Engineer: The target is a RelE family toxin from Chitinophagaceae: MSYQVVFQSEAVIDTQTAFEWYEQQRSGLGYELIEEIEEALERLSRHPQHYSAPNQKYRKLRIKRFPYLIIFEIEDLKVIVIAVRRISQEPIH

The starting minibinder is: MKKFTEEEKKAIEEMTEIAYEELKKMGVNVSEEEVKKVAEEVMEDIVKYMKPSKKRVFTFVIQLFAKEIAEKIAKKKQ

This is the structural model for those sequences.
Amino acid sequence: MSYQVVFQSEAVIDTQTAFEWYEQQRSGLGYELIEEIEEALERLSRHPQHYSAPNQKYRKLRIKRFPYLIIFEIEDLKVIVIAVRRISQEPIH
Amino acid sequence: MKKFTEEEKKAIEEMTEIAYEELKKMGVNVSEEEVKKVAEEVMEDIVKYMKPSKKRVFTFVIQLFAKEIAEKIAKKKQ
């Protein structure tokens, strides 16, 4: 069975911000980021519980070539993406 | 020749519909045909820079780029 992947509006904005930043660096680079996010979402749609401990509310997936985390939770048969954050922006205690 | 696959045509239509509805809510006066032209330009970039994706993952791309299309048009109209 596969999970429906849903983006919260803040996660869409996060992704747009990252996309636009990479496009300013080099044409096409933002599209490469989106492609890698898309590939990660496909993995999440199949095996979302593979990432982090089951009793945590929020789970994290690292993007392969880019320093970004997809932050998500699982509700029933949905994967809810709540943020897409650059690794250096992740708070520490 | 700018020929889209059937899946790409469907994606263009979906991006157009979502972006048009968003622009209507924003009070921006634009035709659906004008929105579709911008959506076709975005699809050309997607095809140029991204590998073809399966139908299922296109939903994410559609949502993301529909918002980009709407914002691009809204900036032009101001």
């Amino acid at each position: 069975m596969s999970y429906q992947v849903v983006f919260q509006s803040e996660a869409v904005i996060d992704t747009q911000t990252a996309f636009e930043w990479y496009e300013q660096q080099r044409s096409g680079l933002g599209y490469e980021l989106i492609e890698e996010i898309e590939e990660a979402l496909e993995r999440l749609s199949r095996h979302p519980q593979h990432y982090s401990a089951p009793n945590q509310k929020y789970r994290k997936l690292r993007i392969k070539r880019f320093p970004y985390l997809i932050i998500f939770e699982i509700e029933d048969l949905k994967v809810i993406v709540i943020a897409v954050r650059r690794i250096s922006q992740e708070p520490i205690h | 020749m700018k020929k889209f696959t059937e899946e790409e045509k469907k994606a263009i239509e979906e991006m157009t519909e979502i972006a048009y509805e968003e622009l209507k809510k924003m009070g921006v006066n634009v035709s659906e045909e004008e929105v579709k032209k911008v959506a076709e330009e975005v699809m050309e970039d997607i095809v140029k820079y991204m590998k073809p994706s399966k139908k299922r993952v296109f939903t994410f791309v559609i949502q993301l780029f529909a918002k980009e299309i709407a914002e691009k048009i809204a900036k032009k109209k101001q």

Analyst: All structures and binding changes here are computational predictions, not observations.

Engineer: The first candidate pairs Ile46Pro in the binder's helix 2 with Ser53Ala in a loop. How does it fare?

Analyst: It ranks far worse. In the parent, Ile46 rests against the target's Tyr31 and Ser53 only grazes its Glu38. The candidate cannot be placed reliably, so its contacts are unknown. Proline may disrupt the helix, though neither mutation is tried alone.

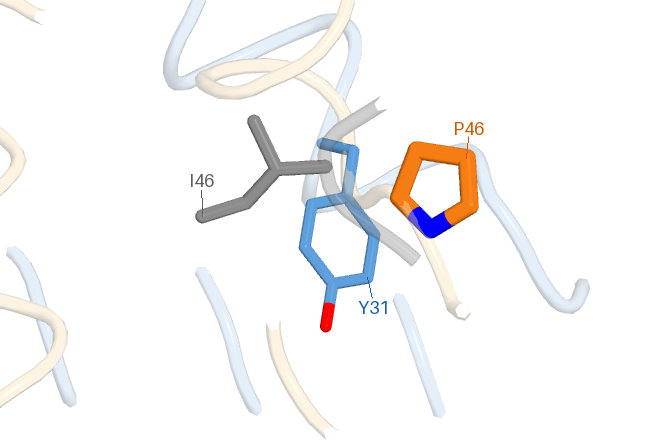
Ile46Pro laid onto the parent's pose beside Tyr31, with the old side chain gray, the new one orange and target residues blue. The close-ups each come from a single predicted structure, whose polar contacts are dashed; the text follows the consensus of the predictions, so the two can differ.

Engineer: What about Leu64Trp, in helix 3?

Analyst: The ranking hardly moves. Leucine touches the target's Thr15, Gln16 and Ile34, and tryptophan adds Phe19. But the binder's Phe60 loses Thr15 and its Lys67 loses Gln16, so gains and losses may cancel.

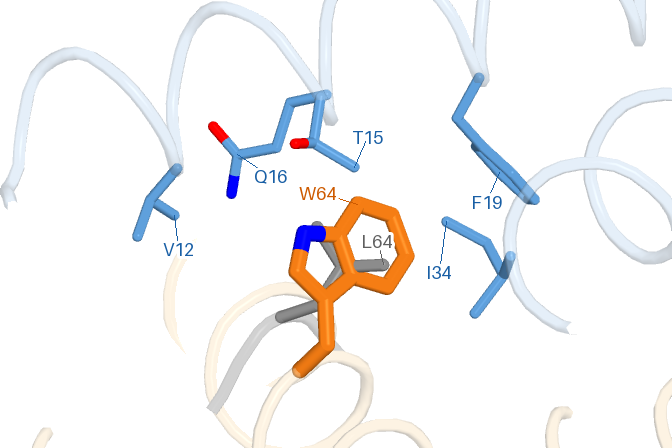
Leu64Trp with the target's Thr15, Gln16, Phe19 and Ile34.

Engineer: And Phe60Tyr, in the same helix?

Analyst: That ranks worse. Phenylalanine sits among the target's Phe7, Thr15, Ile34, Ile37 and Leu41, a largely nonpolar patch. Tyrosine keeps Leu41 but moves toward Val5, Glu38, Glu42 and Ser45, and the pose shifts. The patch probably accommodates a hydroxyl poorly, and new hydrogen bonds to Glu38 and Ser45 do not appear to compensate.

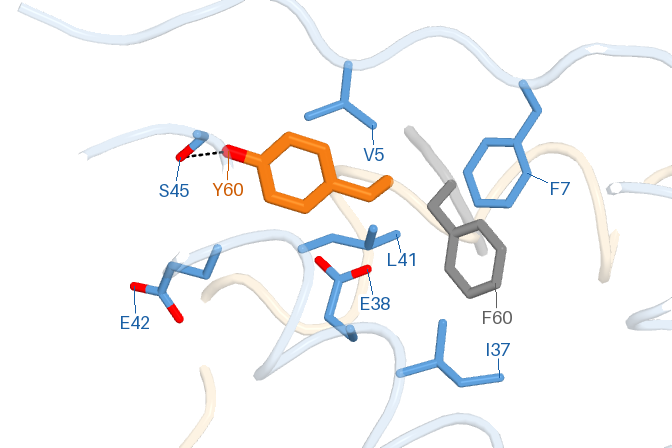
Phe60Tyr with target residues including Phe7, Ile37, Leu41 and Ser45.

Engineer: What does Leu64Val do?

Analyst: It ranks better and becomes the parent. Valine keeps the target's Thr15 and Gln16 and gives up Ile34, while the binder's Gln63 reaches Val12 and its Lys67 reaches Ile13. The shorter side chain may let helix 3 settle against that stretch, although tryptophan shows that bulk is tolerated.

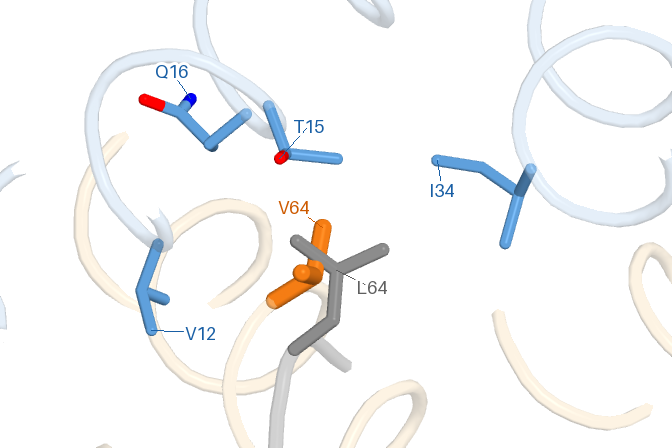
Leu64Val with the target's Val12, Thr15, Gln16 and Ile34.

Engineer: How about Tyr49Ile in helix 2 together with Phe65Ile in helix 3?

Analyst: The pair ranks far worse. Position 49 keeps the target's Gly28 and Tyr31 but loses Ser27. Phe65 lies against the target's Phe19, Tyr31 and Ile34, whereas isoleucine finds no stable partner. Leaving that hydrophobic cluster is a plausible cost, but both mutations could contribute.

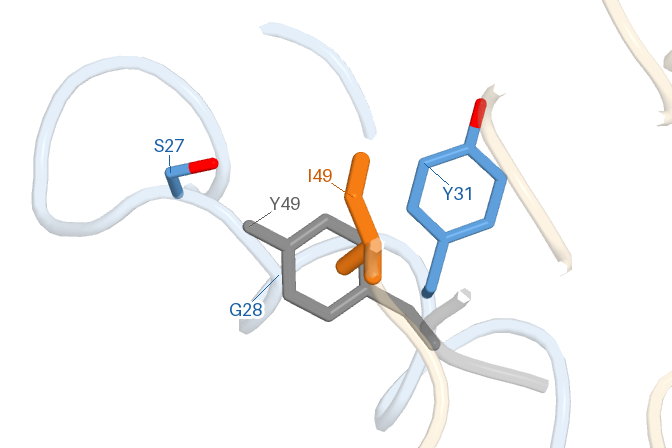
Tyr49Ile with the target's Ser27, Gly28 and Tyr31.

Engineer: Does Glu71Gln, farther along helix 3, matter?

Analyst: It ranks about level with the parent. Glutamine preserves a hydrogen bond to the target's Gln16 and removes a negative charge near its Glu20, which now forms a salt bridge with the binder's Lys75. That sounds favorable, so the contacts do not explain the flat result.

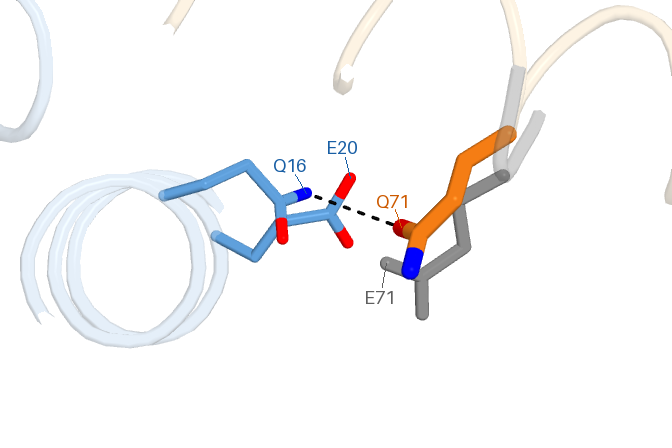
Glu71Gln with the target's Gln16 and Glu20.

Engineer: What happens with Asp45Pro, in helix 2?

Analyst: The candidate ranks worse. Both residues touch the target's Tyr31, but elsewhere the binder's Gln63 loses Val12 and its Glu68 loses a hydrogen bond to Gln16. Proline lacks the backbone hydrogen a helix needs, so a local distortion may be spreading to helix 3.

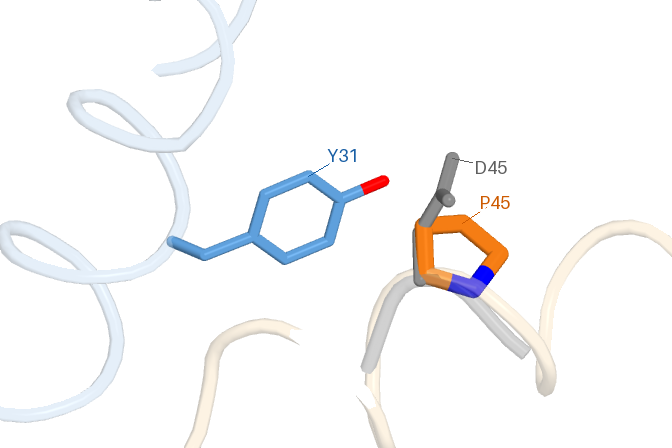
Asp45Pro beside the target's Tyr31.

Engineer: And Ile46Met combined with Phe65Ile?

Analyst: Together they rank worse. Methionine maintains the contact with the target's Tyr31, but Ile65 merely brushes Ile34, leaving Phe19 and Tyr31. The binder's Phe60 also slips off Phe7, Thr15 and Ile37. Suspicion again falls on losing the ring at 65, though that mutation is not isolated.

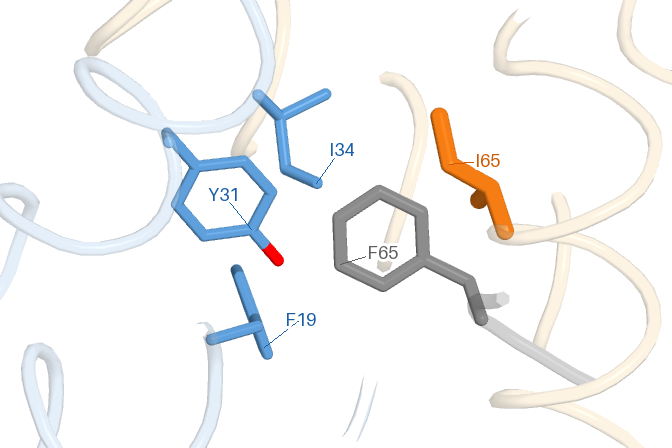
Phe65Ile with the target's Phe19, Tyr31 and Ile34.

Engineer: What about Tyr49His on its own?

Analyst: It ranks much the same. Histidine retains the target's Tyr31 and lets go of Ser27 and Gly28, while the binder's Asp45 and Ile46 also leave Tyr31. Those contacts seem dispensable.

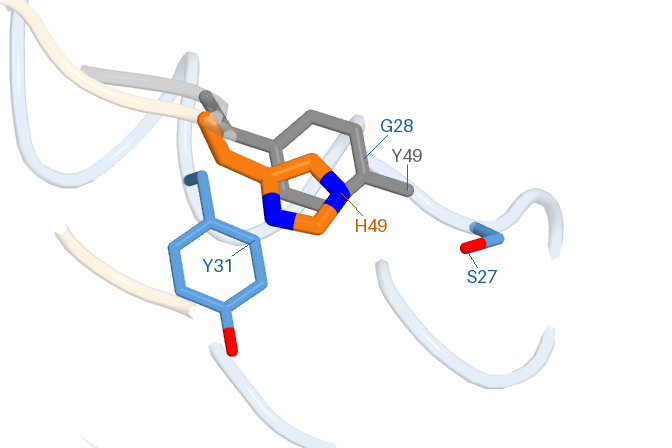
Tyr49His with the target's Ser27, Gly28 and Tyr31.

Engineer: How do Ser53Lys in the loop and Lys67Leu in helix 3 fare together?

Analyst: They rank better, and both enter the parent. Ser53 has no lasting target contact, whereas lysine lies along the target's Glu38 and forms a salt bridge with Glu39. Leu67 meets the same target residues as Lys67, namely Val12, Ile13 and Gln16, but probably suits that mostly nonpolar surface better. Either mutation could supply the gain.

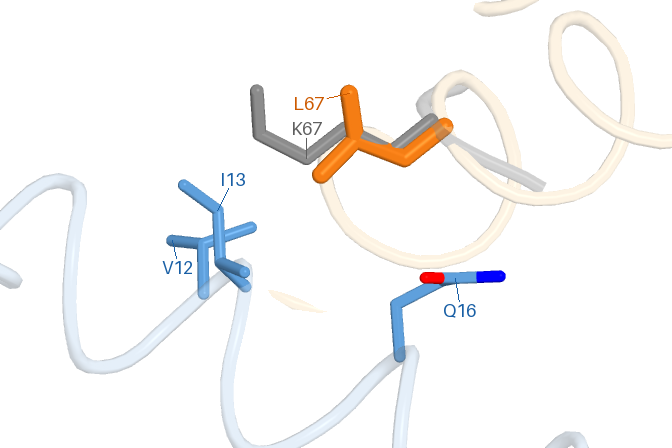
Lys67Leu with the target's Val12, Ile13 and Gln16.

Engineer: What comes of Phe65Tyr with Glu71Ser?

Analyst: There is little change in rank. Tyrosine preserves the contacts with the target's Phe19, Tyr31 and Ile34, suggesting room for a hydroxyl here. Glu71 only skims the target's Gln16 and Glu20 in this parent. Serine hydrogen-bonds to Glu20 and the binder's Lys75 pairs with it too, without evident benefit.

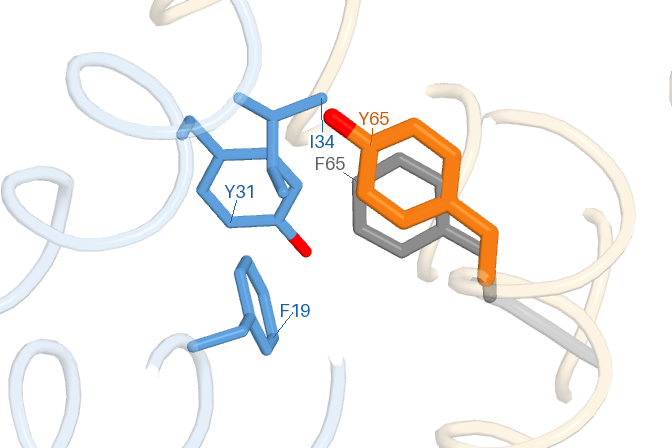
Phe65Tyr with the target's Phe19, Tyr31 and Ile34.

Engineer: And Met50Leu, in the loop, with Phe65His?

Analyst: This candidate ranks far worse. Methionine spans the target's Tyr31, Ile34 and Glu35, while leucine reaches only Tyr31. Histidine, smaller and more polar than phenylalanine, keeps Phe19 and Tyr31 but also loses Ile34. Weaker packing around Ile34 may be responsible, though the blame cannot be divided.

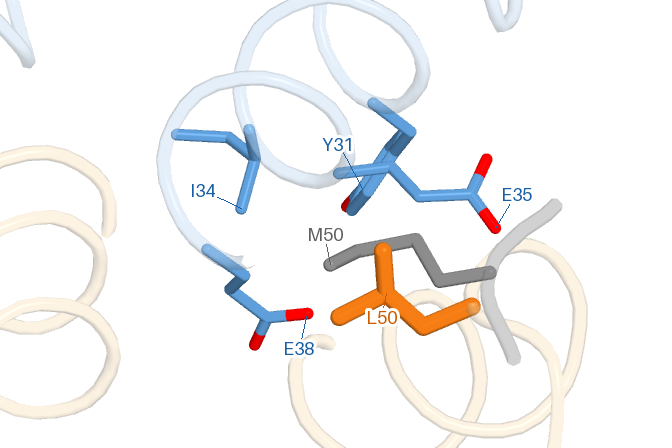
Met50Leu with the target's Tyr31, Ile34, Glu35 and Glu38.

Engineer: What does Glu71Asn do?

Analyst: The ranking stays roughly where it is. Asparagine turns a glancing contact with the target's Gln16 into a hydrogen bond, and the binder's Lys75 again pairs with Glu20. With glutamine and serine also making little difference, this site appears to contribute little.

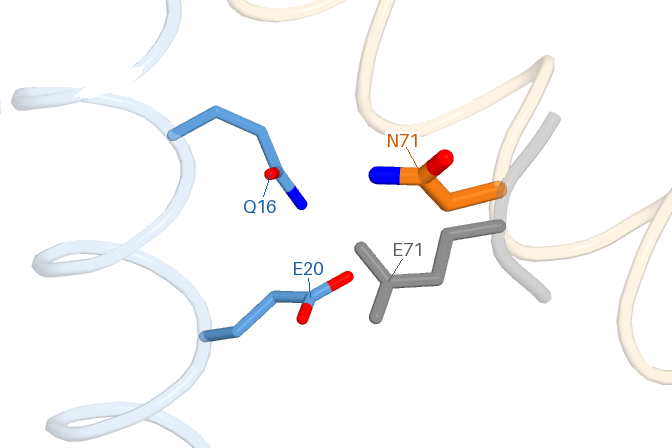
Glu71Asn with the target's Gln16 and Glu20.

Engineer: How about Val57His, in the loop?

Analyst: It ranks on a par with the parent. Histidine lies against the target's Glu38, which valine scarcely reaches, but gains no hydrogen bond or salt bridge. Touching an acidic side chain more closely seems insufficient.

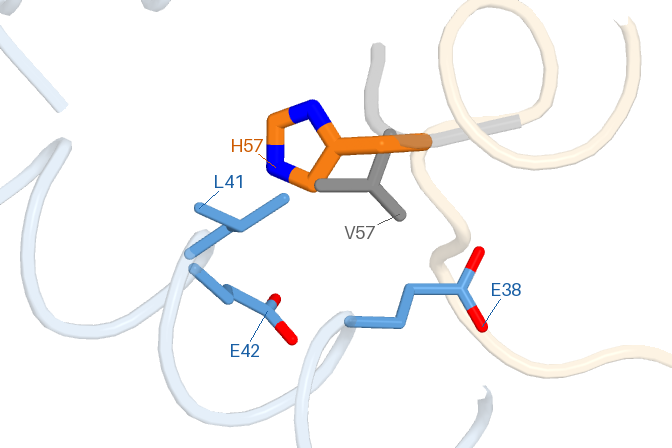
Val57His with the target's Glu38, Leu41 and Glu42.

Engineer: And Met50Phe with the reversion Val64Leu?

Analyst: The two rank about the same as the parent, which stays. Phenylalanine covers the target's Tyr31, Ile34 and Glu35 as methionine does. Leucine adds Phe19 and Ile34 to valine's contacts, but the binder's Leu67 loses Val12. Valine's earlier advantage may depend on its surroundings, or Phe50 may offset its loss.

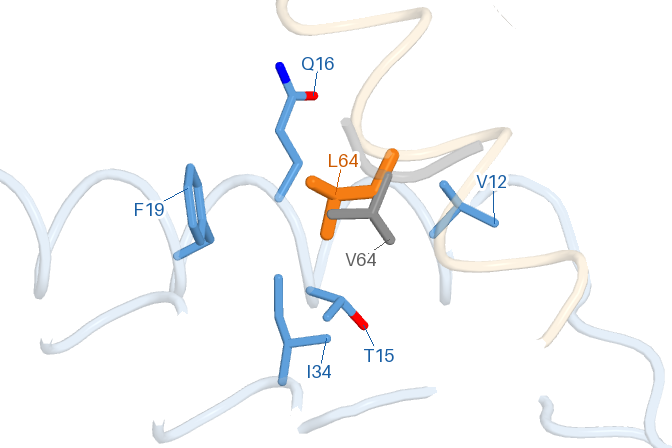
Val64Leu with the target's Val12, Thr15, Gln16, Phe19 and Ile34.

Engineer: What about Tyr49Asn together with Phe58Lys, in the loop?

Analyst: This pair ranks better and is carried forward. Asparagine keeps only the target's Tyr31, as histidine does. Phe58 makes marginal contact with the target's Glu38, whereas lysine forms a salt bridge with Glu42, and the binder's Phe60 regains Ile34. Charge pairing is an attractive explanation, but neither mutation is isolated.

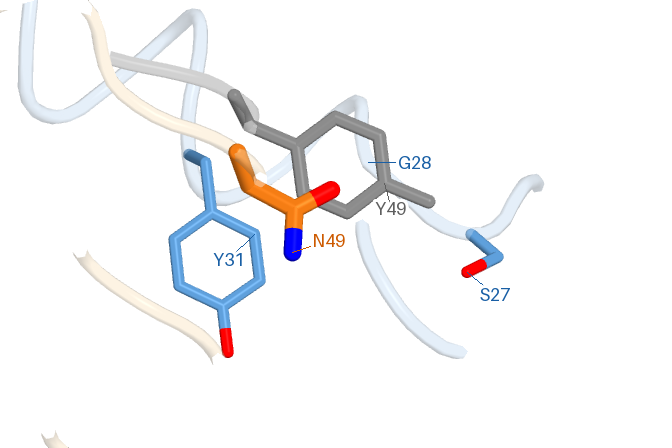
Tyr49Asn with the target's Ser27, Gly28 and Tyr31.

Engineer: Which design is best overall?

Analyst: That last candidate, carrying Tyr49Asn, Ser53Lys, Phe58Lys, Leu64Val and Lys67Leu. It ranks far better than the start, with a confidently predicted interface: MKKFTEEEKKAIEEMTEIAYEELKKMGVNVSEEEVKKVAEEVMEDIVKNMKPKKKRVKTFVIQVFALEIAEKIAKKKQ

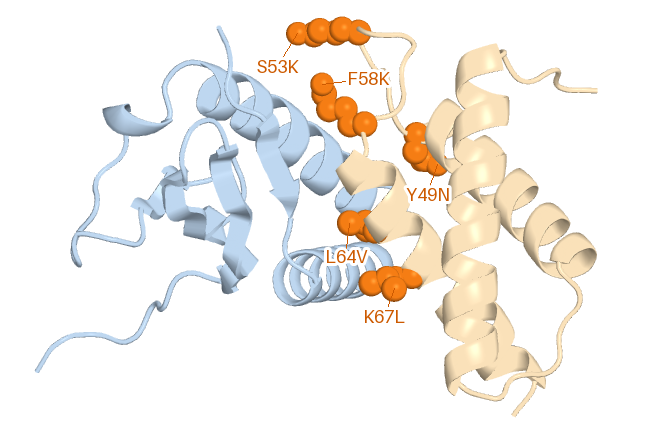
The final complex, with the target pale blue, the binder pale orange and side chains that differ from the start as orange spheres.

Engineer: So what does this target want from a binder?

Analyst: The predictions favor a hydrophobic core with positive charge beside it. The binder's Phe60 fits against the target's Phe7, Ile34, Ile37 and Leu41. Position 65 suits phenylalanine or tyrosine against Phe19, Tyr31 and Ile34, and position 50 suits methionine, or apparently phenylalanine, across Tyr31, Ile34 and Glu35. Compact Val64 and nonpolar Leu67 cover the target's surface from Val12 to Gln16, with the binder's Glu68 hydrogen-bonding to Gln16.

Loop lysines at 53 and 58 each arrive in an improving pair and complement the target's acidic Glu39 and Glu42, though only the bridge from Lys58 to Glu42 appears in the final model. Binder positions 49, 57 and 71 tolerate polar replacements. The predictions argue against proline in helix 2, tyrosine at 60 and, on the evidence of paired mutations, isoleucine or histidine at 65 and leucine at 50.